Substitutions in an antibody Fv against a PTS EIIB type-2 domain

Our target was a PTS EIIB type-2 domain-containing protein from Bacilli: MNILTVCGMGSGSSLILKMNVDEILEAEGRDAEVEACDIGSVGAHSADLILATRDFKDPLEEYSVDKIFLGNVVDKVAIKKELDKYFEGKGN

Our starting binder was this antibody Fv, with its heavy chain (HC) and light chain (LC) each numbered sequentially: VH: EVQLVESGAEVKKPGSSVKVSCKASGYDFLDSIIHWVRQAPGQGLEWMGGIIVYIDKAYYAQKFQGRVTITADESTSTAYMELSSLRSEDTAVYYCAREDVNSRRPMDVWGQGTTVTVSS VL: QSALTQPASVSGSLGQSVTISCTGTSSDVGSVDYVSWYQQHPGKAPNLMIYETKRASGVSNRFSGSKSGNTASLTISGLQAEDEADYYCSSLAGFMQWVFGGGTKLTVL

This is the structural model for those sequences.
Amino acid sequence: MNILTVCGMGSGSSLILKMNVDEILEAEGRDAEVEACDIGSVGAHSADLILATRDFKDPLEEYSVDKIFLGNVVDKVAIKKELDKYFEGKGN
Amino acid sequence: EVQLVESGAEVKKPGSSVKVSCKASGYDFLDSIIHWVRQAPGQGLEWMGGIIVYIDKAYYAQKFQGRVTITADESTSTAYMELSSLRSEDTAVYYCAREDVNSRRPMDVWGQGTTVTVSS
Amino acid sequence: QSALTQPASVSGSLGQSVTISCTGTSSDVGSVDYVSWYQQHPGKAPNLMIYETKRASGVSNRFSGSKSGNTASLTISGLQAEDEADYYCSSLAGFMQWVFGGGTKLTVL
């Protein structure tokens, strides 16, 4: 499974989000590849799931990939809750 | 009431170092990227570097690589920029500026600027 | 060079409109979607006006951003005396590598 964390053109928020997602997935024993990228590079990546902040909803709309939009990239509890909900909907 | 307050003006000799502080208030400091931008007299804005506070990782413009060190202290909500081996060309106003990691807004809050004068 | 190119100066009369251009190199063309504009009055810090064609909080609707090709533009309508300032465009030239244009002095006649 490939997860893409998306930020503005080269800003640091996708790197923060990648670090938090990596920690959550490792603690849960899930096998997924997480890569940070900017919004301009999304089309160059193969992804099953995109994580981003809510400001990216409109520019990411053109991609049919599953998406999770977060309020705060440093809130690991909220990120974990959304990831757990997504994986439960996927049937593990 | 989001604010960045910088340390006071400095007069330095060539070859010395300067360390400017930037104290943040009114928001969660961990949500910051703190940028440092300078402006020499009569010149334009020049990005020097920035720090992603949450991961404690700094990035630098190539021109300043090796002379600038940017750090952050979470316990005091303060970022620092240290520029070493000062030259007269380093005479400038040094600004800190905040980027919120949760928005698409870039440098949306600026400090008042710190004047650094390098004279022999 | 990944520099952003701005005219050194522009002028306009009270009540009219002016447009300030910011032209990137080919490496910056894809980043014109992420161009931001700053206003700076003498002796003061820059102030964010426009990011990605959106107005920053508290900025008058007289200020608008647009883009076409490898050029971003700031348009100021209904010029007022207080609009006389320096204007800078900015964008990313790479990951965590910000660049500013050379600045444009706006004179209101």

Nothing here was measured in an experiment; the structures and the effects on binding were all computational predictions.

We began with HC p.Asp31Asn, which yielded a binder predicted to grip the target more firmly than the starting design. This residue sat in CDR-H1 and only grazed target Asn72 and Val74, both before and after the substitution. Asparagine kept the shape of aspartate while dropping its negative charge, which may have helped, but the contacts did not explain the gain. This design became the baseline, the best so far, on which we built and against which we compared.

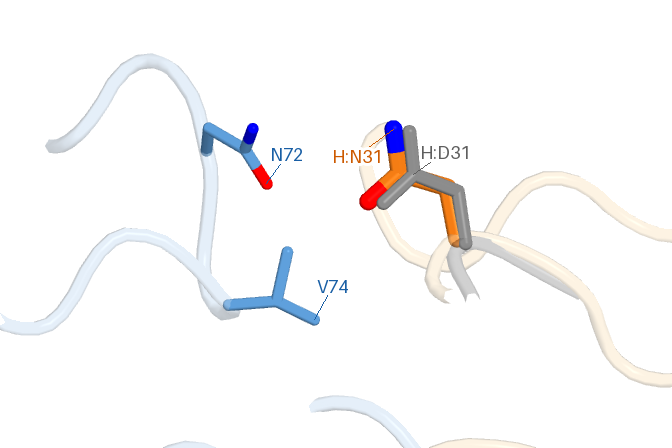
HC p.Asp31Asn beside target Asn72 and Val74, with the old side chain in gray, the new one in orange and target residues in blue. Throughout, dashed lines are the polar contacts of just the one model drawn; the text goes by what most predictions agree on, which may be fewer bonds.

The predicted outcome of HC p.Ile33Asn for engagement of the target was an improvement. Isoleucine, also in CDR-H1, had merely brushed target Gly12, whereas asparagine formed a hydrogen bond to the backbone of target Ser11. Nearby, HC Glu99 settled against that serine, and LC Met96 exchanged its backbone hydrogen bond with target Gly10 for packing. A small polar side chain plausibly suited this glycine-rich loop, with its accessible backbone. We carried Asn33 forward.

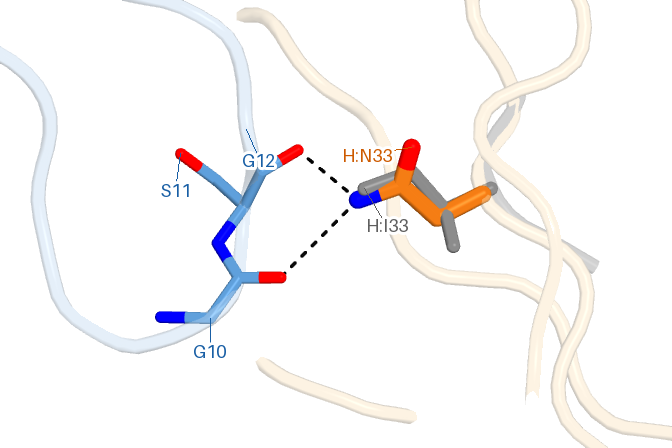
HC p.Ile33Asn beside target Gly10, Ser11 and Gly12.

With HC p.Arg104His, the modelled complex was likely looser than the baseline's. From CDR-H3, arginine had lain against target Asp55 and Phe56 and made hydrogen bonds with Asp55 that involved the backbone of each residue. Histidine kept the packing but lost those bonds. That suggested a need for arginine's reach, and perhaps its positive charge beside an acidic residue. We kept Arg104.

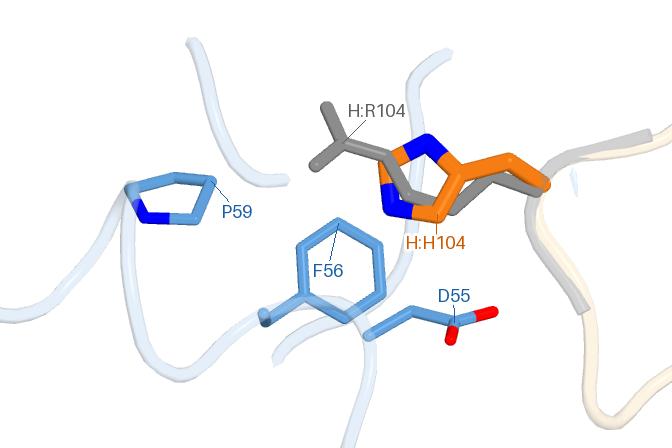
HC p.Arg104His with target Asp55, Phe56 and Pro59.

When LC p.Leu92Tyr was introduced, binding was predicted to stay about the same. In CDR-L3, leucine and tyrosine both rested against target Met9 and Gly10, so the larger ring found no new partner, while LC Phe95 lost its contact with target Leu15. The site apparently accommodated an aromatic side chain without rewarding it, and the baseline stood.

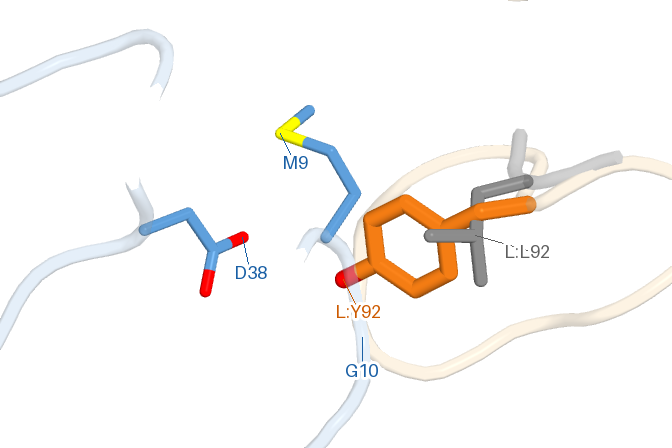
LC p.Leu92Tyr near target Met9, Gly10 and Asp38.

The next design carried HC p.Asn33Tyr and LC p.Trp98Ser, and was expected to bind the target less readily. Tyrosine packed against target Gly10 and Ser11 in place of asparagine's hydrogen bond, and serine gave up tryptophan's faint contact with target Gly10. Packing shifted elsewhere too, with HC Val101 leaving target Val73. Either crowding of the loop or removal of the large tryptophan ring could have been responsible. Neither substitution was kept.

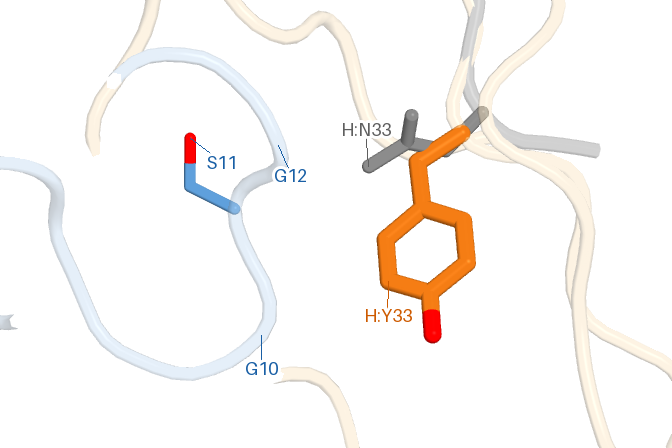
HC p.Asn33Tyr with target Gly10, Ser11 and Gly12.

HC p.Asn33Thr, within the binding region, had a neutral influence on predicted binding. Threonine only skimmed target Ser11 and lacked the hydrogen bond to its backbone. So that bond, tempting as it was to credit, appeared dispensable, and being small and polar may have been enough here. Asn33 stayed in the baseline.

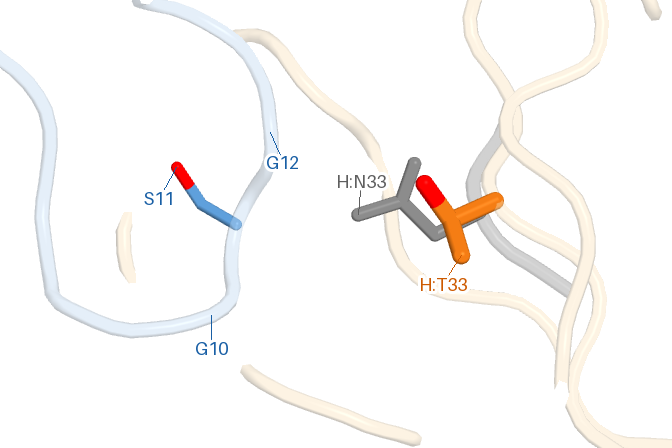
HC p.Asn33Thr next to target Gly10, Ser11 and Gly12.

Together, HC p.Asn31Thr and HC p.Asn33Ile yielded a binder computed to grip the target about as firmly as the baseline. Threonine remained at the fringe of target Asn72 and Val74. The restored isoleucine again brushed target Gly12, and the hydrogen bond to target Ser11 disappeared. Since isoleucine had earlier fared worse than asparagine, Thr31 may have compensated, although its contacts did not show how. We retained both asparagines.

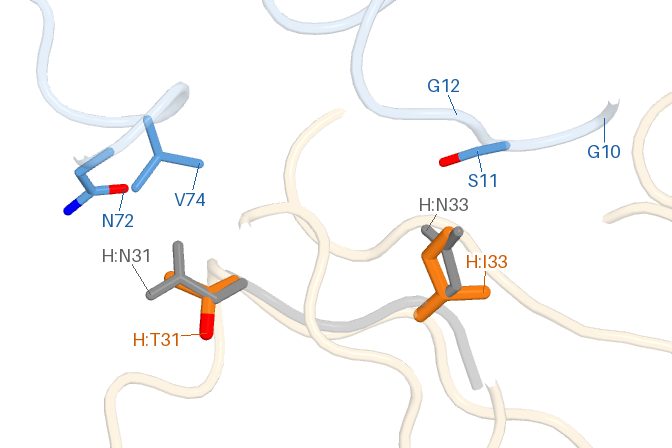
HC p.Asn31Thr and HC p.Asn33Ile with target Gly10, Ser11, Gly12, Asn72 and Val74.

The outcome of HC p.Tyr54Asp was a large loss in predicted engagement. This CDR-H2 tyrosine had spread across target Ile16, Met19, Asn20 and Val74, with a hydrogen bond to Asn20. The variant could not be placed reliably on the target, so its contacts were unknown. A reasonable inference was that a short, charged side chain, costly to strip of water, made a poor replacement for a ring on this mostly hydrophobic patch. We set it aside.

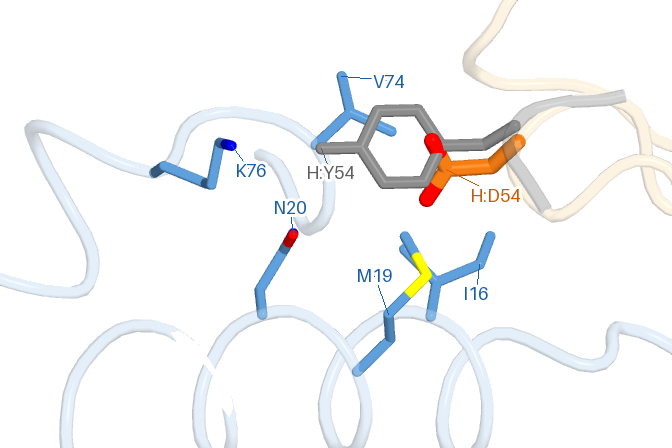
HC p.Tyr54Asp, laid onto the earlier design's pose, with target Ile16, Met19, Asn20, Val74 and Lys76.

The complex bearing HC p.Tyr54Thr was predicted to be looser than the baseline's. Threonine still touched target Ile16 and Val74, but it reached neither Met19 nor Asn20, and the hydrogen bond was gone. Because even an uncharged replacement fell short, tyrosine's broad surface and distant hydroxyl probably mattered in their own right. Tyr54 remained.

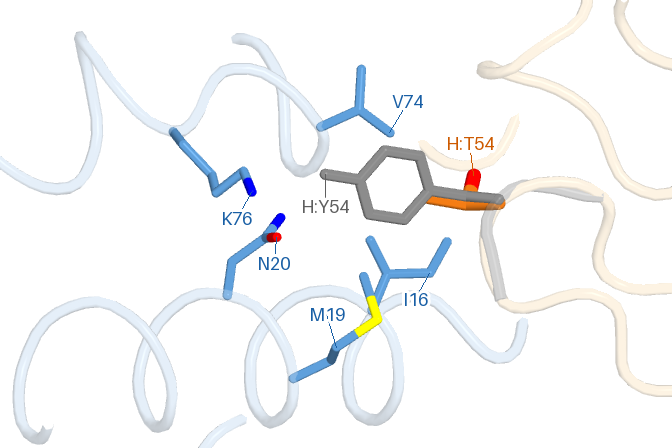
HC p.Tyr54Thr with target Ile16, Met19, Asn20, Val74 and Lys76.

Once HC p.Asn102His was introduced, computed binding weakened sharply. In CDR-H3, asparagine had packed against target Asn72 and hydrogen-bonded both to it and to the backbone of target Val73. Histidine touched both residues and kept the backbone bond, but lost the bond to Asn72, while HC Val101 lost contact with target Val73. The compact amide seemed to fit a polar arrangement that the bulkier ring could not reproduce. We kept Asn102.

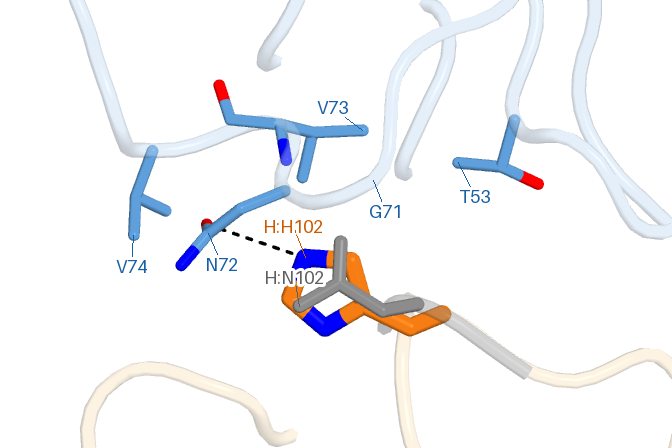
HC p.Asn102His among target Thr53, Gly71, Asn72, Val73 and Val74.

Given HC p.Ile55Phe, the binder was expected to bind the target less readily. Phenylalanine in CDR-H2 met the same target residues as isoleucine, namely Leu15, Ile16 and Met19. Around it, although some contacts were gained, HC Ile52 came off target Ile16, HC Tyr54 stopped packing against target Asn20, and HC Asn102 lost its hydrogen bond to target Asn72. The ring may have been bulky enough to unsettle the surrounding fit, and it was not carried forward.

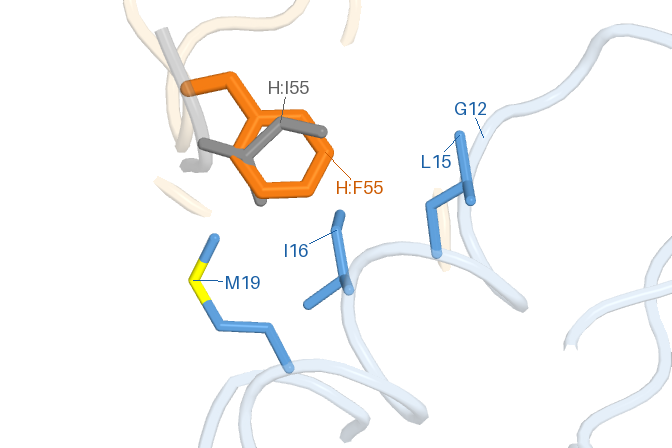
HC p.Ile55Phe against target Gly12, Leu15, Ile16 and Met19.

Combining HC p.Asn102His and LC p.Tyr34Ile within the binding region strongly disfavored predicted binding. Histidine again lacked the hydrogen bond to target Asn72, and this time HC Tyr54 also lost its hold on target Asn20. In CDR-L1, isoleucine touched target Met9, as tyrosine had. Histidine alone had already produced a large loss, so we learned little about the LC substitution. The baseline was unchanged.

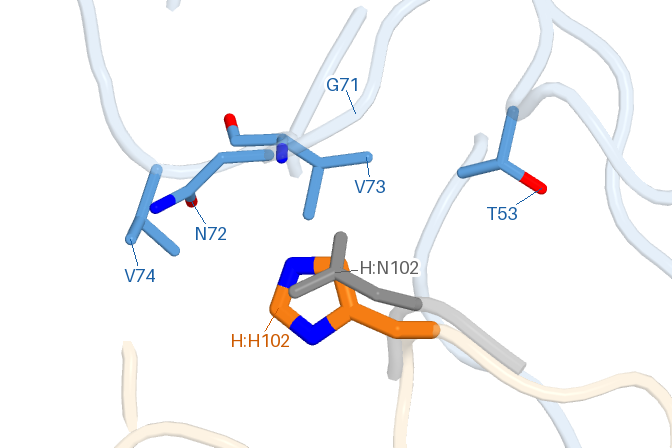
HC p.Asn102His in the paired design, with target Thr53, Gly71, Asn72, Val73 and Val74.

HC p.Asn33Thr with LC p.Ser31Asn yielded a binder modelled to grip the target about as firmly as the baseline. Threonine made no lasting contact with the target, and neither did the old or new residue at LC position 31. Once more, the hydrogen bond to target Ser11 was given up at no evident cost. We adopted neither substitution.

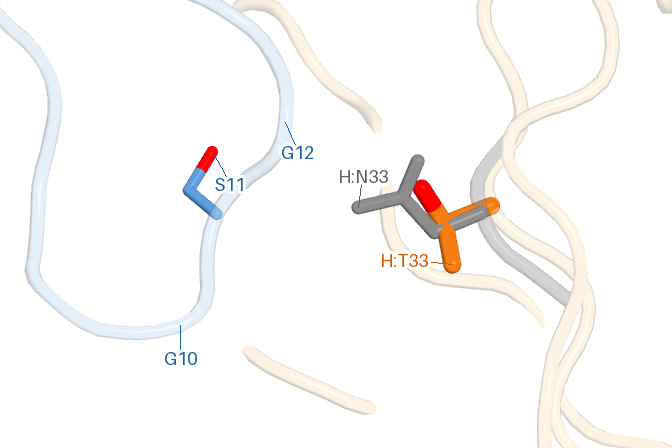
HC p.Asn33Thr in the paired design, beside target Gly10, Ser11 and Gly12.

For LC p.Asp33Asn together with LC p.Leu92Ala, the predicted outcome was improved engagement. LC position 33 had no persistent target contact in either form. Alanine kept leucine's contact with target Met9 but released Gly10. Meanwhile, HC Glu99 gained a hydrogen bond to target Ser11, HC Ile52 reached target Gly12, and LC Phe95 met target Cys37. A smaller side chain may have let the target loop seat better, though removing aspartate's charge could also have contributed. Both substitutions entered the baseline.

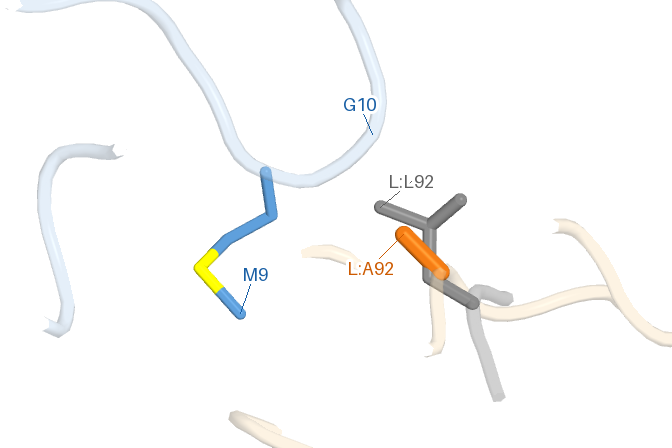
LC p.Leu92Ala beside target Met9 and Gly10.

The modelled complex bearing LC p.Phe95Met was likely no tighter or looser than the baseline's. This CDR-L3 phenylalanine had touched target Cys7, Gly12, Leu15, Cys37 and Asp38, whereas methionine retained only Leu15 and Cys37. Perhaps those hydrophobic contacts were the ones that mattered, and a flexible nonpolar chain could supply them as well as a ring. Phe95 stayed.

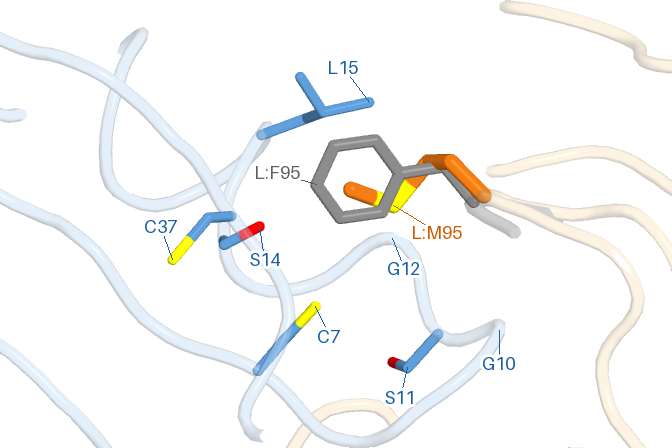
LC p.Phe95Met with target Cys7, Gly10, Ser11, Gly12, Ser14, Leu15 and Cys37.

When HC p.Ile55Leu was introduced, binding was predicted to improve. In this baseline, isoleucine had touched target Ile16 and Met19, and leucine extended that coverage to Leu15. Farther away, the backbone of HC Asn102 gained a hydrogen bond to target Thr53, and HC Arg104 reached target Pro59. Moving the side chain's branch outward by one carbon plausibly matched the target helix better, without phenylalanine's bulk. We carried Leu55 forward.

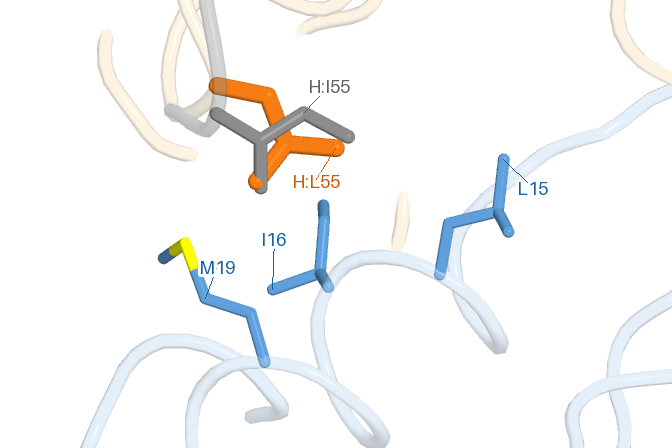
HC p.Ile55Leu against target Leu15, Ile16 and Met19.

Carrying LC p.Ala92Ile, the binder was expected to bind the target less readily. Isoleucine kept the contact with target Met9 and added Gly10. However, HC Ile52 left target Gly12, and hydrogen bonds were lost between HC Glu99 and target Ser11 and between the HC Val101 backbone and target Ser13. Extra local packing seemed to come at the expense of the loop's wider fit, supporting the idea that it needed room. We kept Ala92.

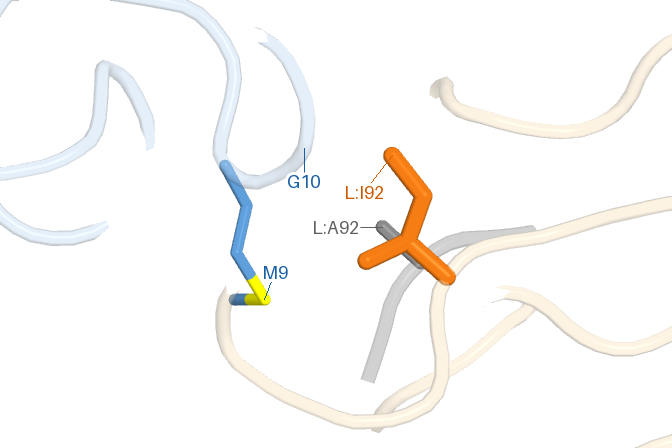
LC p.Ala92Ile beside target Met9 and Gly10.

The best design overall therefore combined HC p.Asp31Asn, p.Ile33Asn and p.Ile55Leu with LC p.Asp33Asn and p.Leu92Ala. It was predicted to bind far better than the starting Fv, and its interface was modelled with confidence.

Its sequence was: VH: EVQLVESGAEVKKPGSSVKVSCKASGYDFLNSNIHWVRQAPGQGLEWMGGIIVYLDKAYYAQKFQGRVTITADESTSTAYMELSSLRSEDTAVYYCAREDVNSRRPMDVWGQGTTVTVSS VL: QSALTQPASVSGSLGQSVTISCTGTSSDVGSVNYVSWYQQHPGKAPNLMIYETKRASGVSNRFSGSKSGNTASLTISGLQAEDEADYYCSSAAGFMQWVFGGGTKLTVL

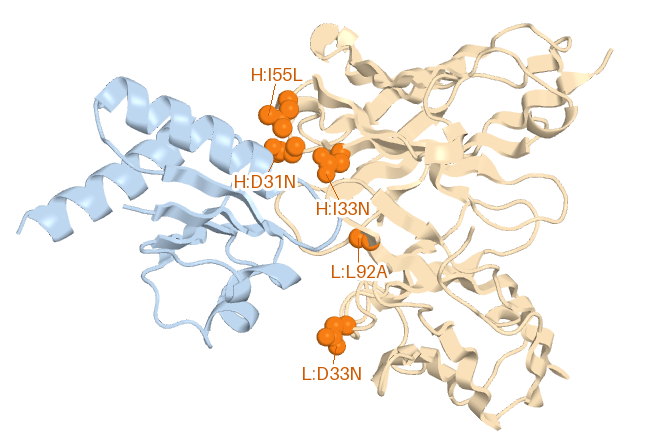
The whole final complex, with the target in pale blue, the binder in pale orange and side chains that differ from the start as orange spheres.

So what did this target want from a binder? Along the target helix bearing Leu15, Ile16, Met19 and Asn20, the predictions favored a closely fitted hydrophobic surface from CDR-H2. That meant tyrosine at HC 54, offering both a ring and a hydrogen bond, and leucine at HC 55, alongside HC Ile52. In CDR-H3, they favored a compact amide at HC 102 for target Asn72 and Val73, and arginine at HC 104 for target Asp55 and Phe56.

Around the target loop from Met9 to Gly12, they favored leaving space, with alanine at LC 92 and a small polar residue at HC 33. HC Glu99, LC Trp98 and the backbone of LC Met96 supplied hydrogen bonds to that loop in the final model, though none was tested alone. Either phenylalanine or methionine served at LC 95, and neutral asparagine was preferred to aspartate at HC 31.

The choices to avoid, by these predictions, were a short or acidic residue at HC 54, phenylalanine at HC 55, histidine at HC 102 or 104, isoleucine at LC 92, and tyrosine at HC 33 paired with serine at LC 98.